Biochemist: The target is a DUF190 domain-containing protein from Methanococcales: MKKISAKLLRIYLKEEDKYGKELLINSIIKTLKSNGIAGATVFKGYCGYGTRGFSRIDILRLSMNLPAVIECIDYEEKLNDIMPKLVEMVSENGLITVQDIEVFKELKK

The starting binder is a nanobody: QVQLQESGGGLVQAGGSLRLSCAASGSDVRKSTTTWYRQAPGKQREWVATMLSKGRILYASSVEGRFTLSRDNAKNTVYLQMNSLKPEDTAVYYCNLFQGPSTYWGQGTQVTVSS

A model of the two together, with the target as the first chain:
């Protein structure tokens, strides 16, 4: 097993965010899969805050839109090709981060 | 059927300018994400600039301040104005259009910057 350089992508958003008629999370997962990303995991947050304030402190809006994170790992080339699509879908409502990582498993090219 | 036609490439001296065009048919650039990529021989394709559907524009740090995206809605065309060109800007420039979930590529246009 060899050590491989790759990128860790994280997308910070909220569970009930929408893209058109569909949940944003679902649309992102479909986009990642259809563009050949090897896999993705969704983590659900208990609570959090950011530029949209606390997810649980949305007084007068009557909904709790909890934080979530979509995480995937792949090569820089694949992620660069999909990044503009992800930025378009996430828009101003979330955050996308990319980190350099080393992986101890071969990734599909 | 969506088609993209890049044009405006060519040979220019360092410090010069070029304006690339990406004319779309079969899709509306106002409802799409338009991205320019470039690829030099033997190198990975590099992101250059993106215009999001709402009009927000993002630039790679290597071109920010020198390159400008704009859009002509009547001609359904996105432009990349490239100023203060450097030899390292030499590449084939590709237009990409995302109208989710579909993505489309142009054929590319060569930009060569001589020293």
């Amino acid at each position: 097993m060899k050590k491989i350089s790759a990128k860790l992508l994280r997308i910070y958003l909220k569970e009930e965010d929408k893209y058109g008629k569909e949940l944003l999370i679902n649309s992102i997962i479909k986009t990642l899969k259809s563009n050949g990303i090897a896999g993705a995991t969704v983590f659900k947050g208990y609570c959090g805050y950011g530029t949209r304030g606390f997810s649980r402190i949305d007084i007068l809006r009557l909904s709790m839109n909890l934080p979530a994170v979509i995480e995937c790992i792949d090569y820089e080339e694949k992620l660069n090709d999909i990044m503009p699509k992800l930025v378009e879908m996430v828009s101003e409502n979330g955050l996308i981060t990319v980190q350099d990582i080393e992986v101890f498993k071969e990734l599909k090219k | 059927q969506v088609q993209l036609q890049e044009s405006g490439g060519g040979l220019v001296q360092a410090g010069g300018s070029l304006r690339l065009s990406c004319a779309a048919s079969g899709s509306d650039v106002r409802k799409s994400t338009t991205t320019w990529y470039r690829q030099a021989p033997g190198k990975q394709r590099e992101w250059v600039a993106t215009m999001l559907s709402k009009g927000r524009i993002l630039y790679a740090s290597s071109v920010e301040g020198r390159f400008t995206l704009s859009r002509d809605n009547a001609k359904n065309t996105v432009y990349l104005q490239m100023n203060s060109l450097k030899p390292e800007d030499t590449a084939v420039y590709y237009c990409n259009l995302f109208q989710g979930p579909s993505t489309y590529w142009g054929q590319g246009t060569q930009v060569t910057v001589s020293s």

How does it sit?

Structural biologist: Every structure and outcome here is computed, with no experimental check. Numbering is sequential along each chain, not by an antibody scheme.

The nanobody lies against a helical stretch of the target. Its framework residues Y37 and R45 meet target D81, and T35 rests on target P84. In CDR1, T33 hydrogen-bonds to target E88. CDR2 sets T50, L52 and S53 along target P84, V87 and E88, while F98 and T103 of CDR3 together cover target K85, E88 and M89.

Biochemist: What does S53→G do to the nanobody?

Structural biologist: It scores far below the parent, meaning the best design so far. S53 hydrogen-bonds to target E88 through both backbone and side chain. Glycine removes the hydroxyl and may loosen the loop, and the candidate cannot be placed reliably.

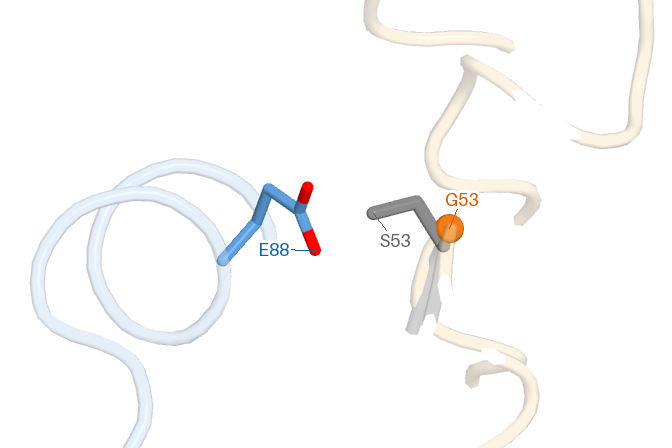
S53→G beside target E88, with the old side chain gray, the new residue orange and the target blue. The close-ups each come from a single predicted structure, whose polar contacts are dashed; only those that persist from model to model count as bonds in the text.

Biochemist: And T33→D/T103→R?

Structural biologist: The pair is computed to be strongly unfavorable. T33 bonds to target E88 and T103 lies against target K85, so each change could bring like charges together. Without a trustworthy pose or separate changes, that remains an inference.

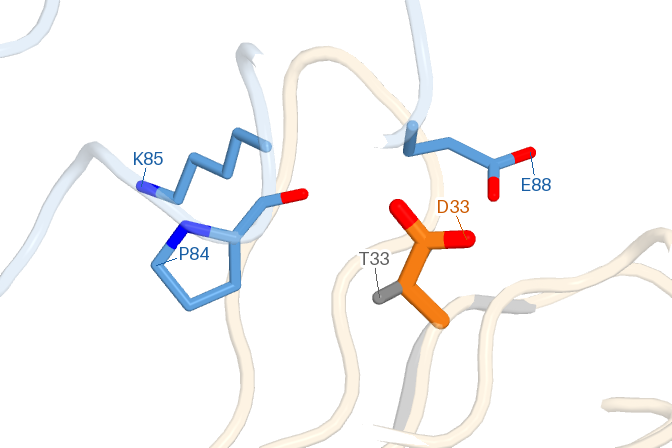
T33→D laid onto the parent's pose, with target P84, K85 and E88.

Biochemist: How about L52→H?

Structural biologist: That is predicted to impair binding severely. Leucine fits against target V87 and E88, and a more polar ring may suit that spot poorly, though the candidate's placement is too uncertain to say.

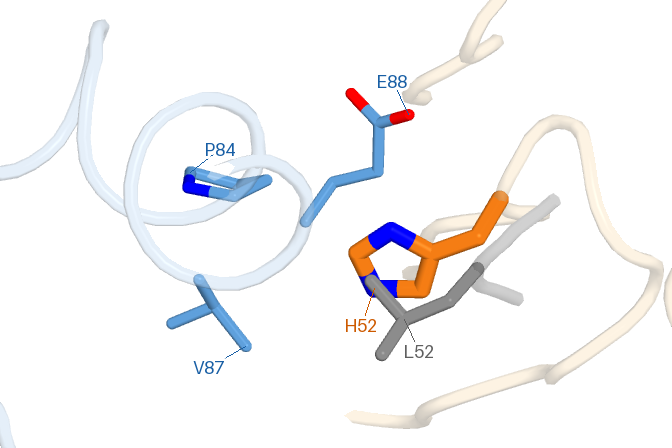
L52→H near target P84, V87 and E88.

Biochemist: What happens with T50→F?

Structural biologist: It scores far above the starting design and becomes the parent. Threonine reaches only target P84, whereas phenylalanine spans P84 and V87, probably covering this nonpolar patch more fully. Framework W47 also joins in, contacting target N80 and P84 and hydrogen-bonding to N80.

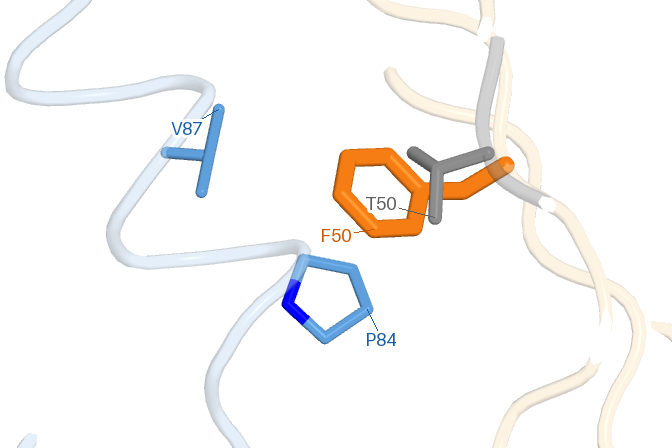
T50→F with target P84 and V87.

Biochemist: What does S53→G do on this parent?

Structural biologist: It is computed to be unfavorable. Both of serine's hydrogen bonds to target E88 disappear, and binder F98 loses contact with target M89. The penalty is smaller than before, perhaps because F50 helps hold the interface together.

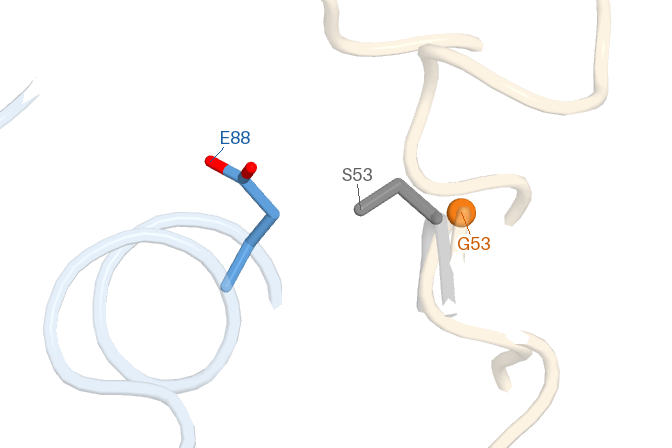
S53→G next to target E88.

Biochemist: In CDR3, what about F98→I/T103→Y?

Structural biologist: This candidate scores below the parent. F98 touches target K85, E88 and M89, but isoleucine keeps only K85, and Y103 merely grazes the surface. Binder G100 gains a backbone hydrogen bond to target K85, while W47 loses its bond to target N80 and its contact with P84. Reduced packing is a plausible cause, though either change could be responsible.

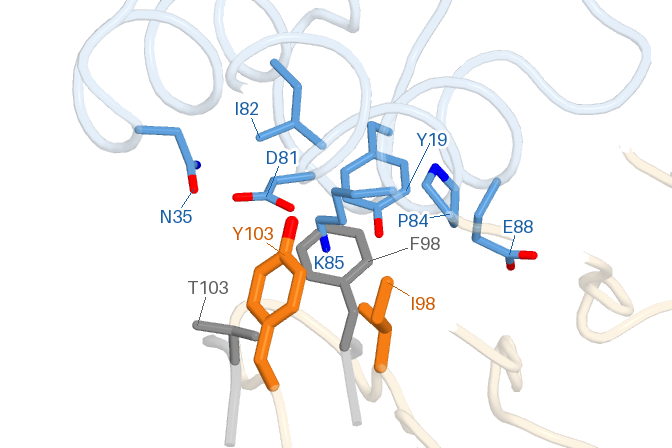
F98→I/T103→Y among target residues including N35, D81, K85 and E88.

Biochemist: And R30→S in CDR1?

Structural biologist: It scores about level with the parent, so R30 stays. Neither residue makes a consistent contact with the target.

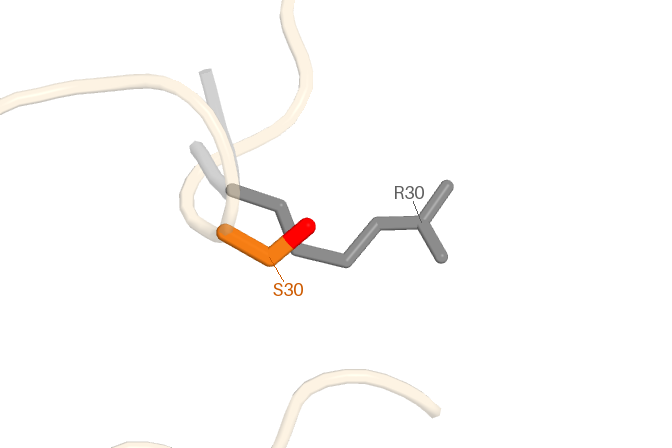
R30→S, with no target residue near enough to draw.

Biochemist: How does F98→D/G100→S fare?

Structural biologist: It is predicted to impair binding. D98 forms a salt bridge with target K85, and S100 hydrogen-bonds to the same lysine. Those gains apparently cannot offset losing the aromatic packing at 98 and the bond from binder W47 to target N80.

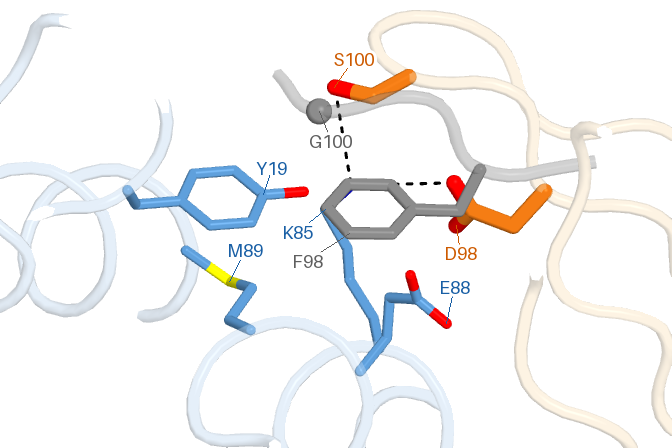
F98→D/G100→S with target Y19, K85, E88 and M89.

Biochemist: What about T33→Y/S53→K?

Structural biologist: That scores far below the parent, and no dependable pose emerges. Both small hydroxyl residues that bond to target E88 are replaced. Lysine complements glutamate in charge, but these bulkier side chains may not fit around it.

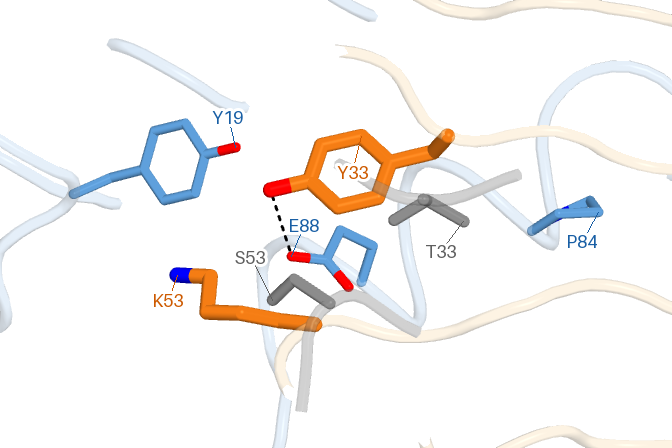
T33→Y/S53→K near target Y19, P84 and E88.

Biochemist: And T103→F alone?

Structural biologist: The change is computed to be unfavorable. Phenylalanine lies against target K85 just as threonine does, so the contacts do not explain the drop.

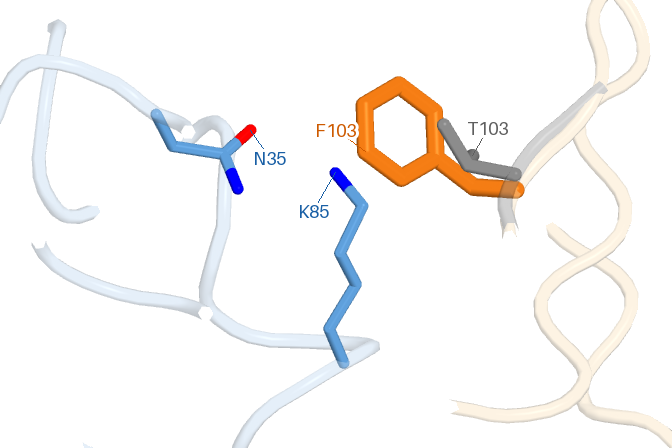
T103→F with target N35 and K85.

Biochemist: What comes of L52→N?

Structural biologist: It scores below the parent. Asparagine only brushes target V87 and E88, where leucine sits snugly. Together with the histidine result, this suggests that the position needs nonpolar surface.

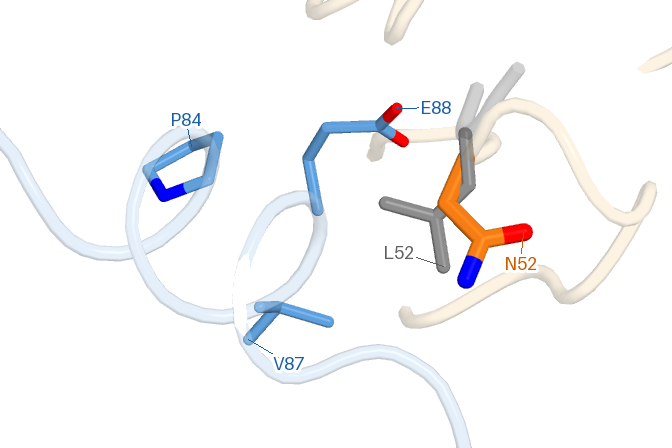
L52→N beside target P84, V87 and E88.

Biochemist: How about F98→W/G100→Y?

Structural biologist: The pair is predicted to improve binding and is carried forward. Tryptophan retains the contacts with target K85, E88 and M89. Where glycine hardly reaches target Y19, tyrosine rests on Y19 and S27 and hydrogen-bonds to E22. Binder W47 loses its bond to target N80, but the wider footprint probably outweighs that. Neither change can take the credit alone.

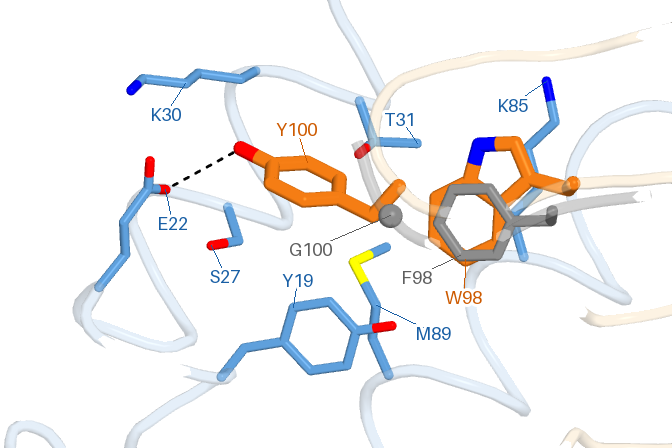
F98→W/G100→Y with target residues including Y19, E22, S27, K85 and M89.

Biochemist: What does S53→D/T103→A do?

Structural biologist: It is computed to be unfavorable. Aspartate replaces serine's hydrogen bonds with a negative charge close to target E88. In this parent T103 hydrogen-bonds to target K85, whereas alanine only skims target N35. Repulsion and the lost bonds may both contribute.

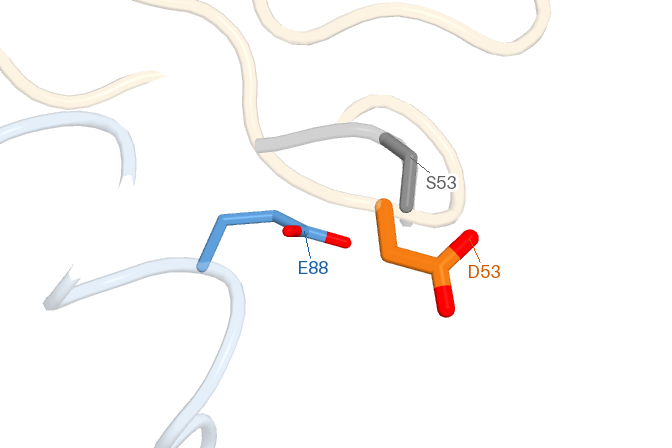
S53→D beside target E88.

Biochemist: And Y100→K?

Structural biologist: Predicted binding is essentially unchanged, and Y100 is kept. Lysine still lies along target Y19 and S27, adds M89, and makes a salt bridge to E22 in place of the hydrogen bond. Either long side chain with a polar tip seems to serve.

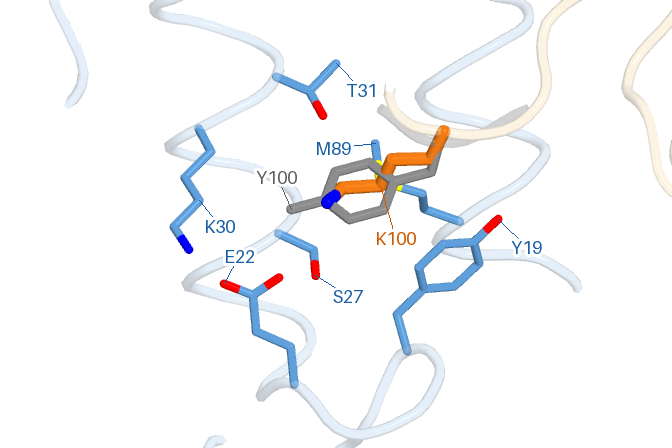
Y100→K with target residues including Y19, E22, S27 and M89.

Biochemist: What about T103→D?

Structural biologist: This candidate scores above the parent and replaces it. The hydrogen bond to target K85 becomes a salt bridge, and binder W47 gains a backbone hydrogen bond to target N80. Charge pairing probably helps here because, unlike aspartate at 98, it costs no aromatic packing.

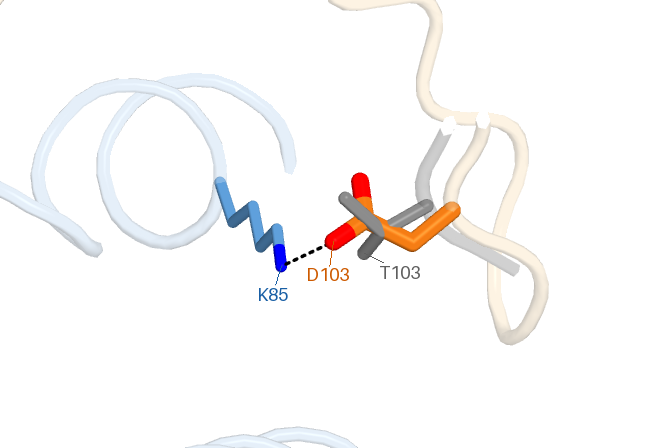
T103→D beside target K85.

Biochemist: How does F50→G/L52→P fare?

Structural biologist: It is predicted to impair binding greatly. P52 still contacts target V87 and E88, but G50 scarcely reaches target P84, and the nanobody shifts. Its T35 loses target P84, its Q44 loses target E77, and its W47 loses the backbone bond to target N80. Removing the ring may leave a gap, and proline may also strain the loop.

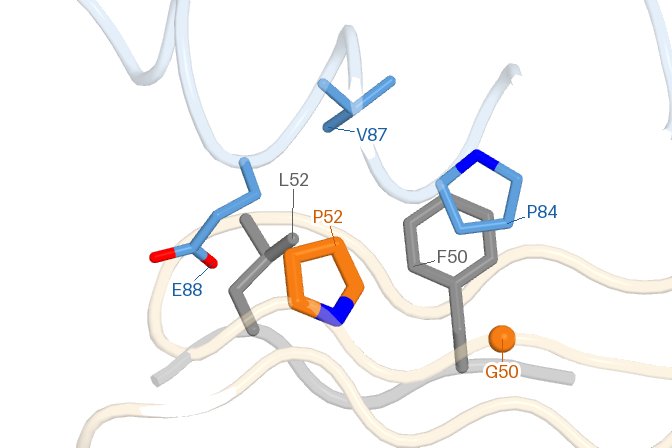
F50→G/L52→P with target P84, V87 and E88.

Biochemist: And F50→Y/D103→Y?

Structural biologist: That scores far below the parent. Y50 still covers target P84 and V87, but Y103 gives up the salt bridge and makes only glancing contact with target K85. Binder K54 gains a salt bridge to target E92, and W47 trades its backbone bond to target N80 for another hydrogen bond. The lost pairing with K85, a hydroxyl on the nonpolar patch, or both could explain the fall.

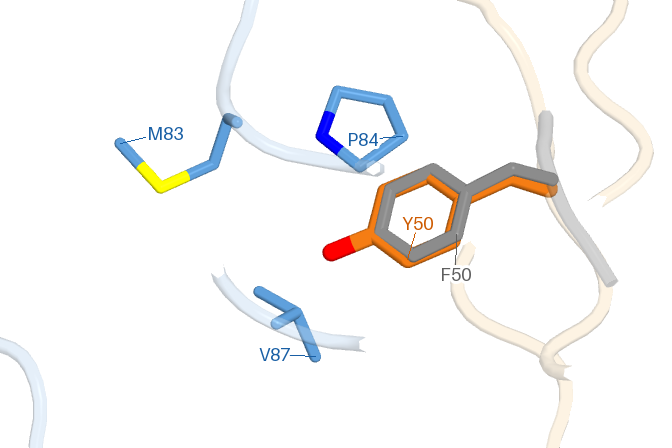
F50→Y near target M83, P84 and V87.

Biochemist: Which design is best overall?

Structural biologist: The one carrying T50→F/F98→W/G100→Y/T103→D. It scores far above the start, and its interface is predicted with confidence.

Its sequence is: QVQLQESGGGLVQAGGSLRLSCAASGSDVRKSTTTWYRQAPGKQREWVAFMLSKGRILYASSVEGRFTLSRDNAKNTVYLQMNSLKPEDTAVYYCNLWQYPSDYWGQGTQVTVSS

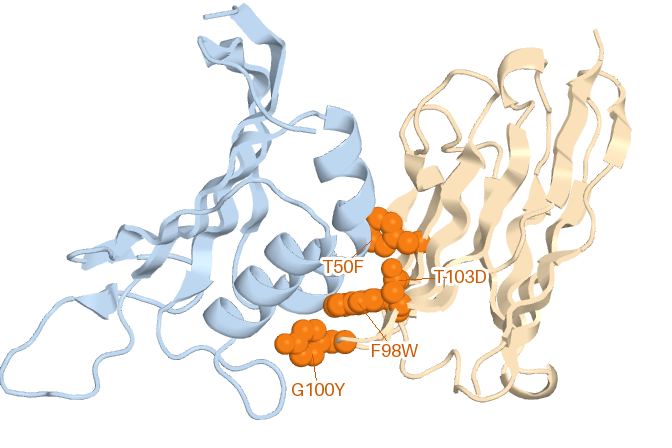
The whole final complex, with the target pale blue, the binder pale orange and side chains that differ from the start as orange spheres.

Biochemist: So what does this target want from a binder?

Structural biologist: The predictions favor nonpolar cover over target P84 and V87, supplied by binder F50 and L52, and small hydrogen-bonding residues around target E88, supplied by T33 and S53. In CDR3 they favor an aromatic ring at 98 across target K85, E88 and M89, and aspartate at 103 to pair with K85. Alongside W98, tyrosine and lysine at 100 do about equally well in reaching target Y19, E22 and S27. Framework T35, Y37, Q44, R45 and W47 complete the interface along target E77 to P84, though no candidate varies them.

The predictions argue against glycine at binder 53, polar replacements for L52 and aromatic rings at 103. Less certainly, since the evidence comes from paired changes, they also discourage acidic or bulky residues at 33 and 53 beside target E88, and giving up the rings at 50 or 98.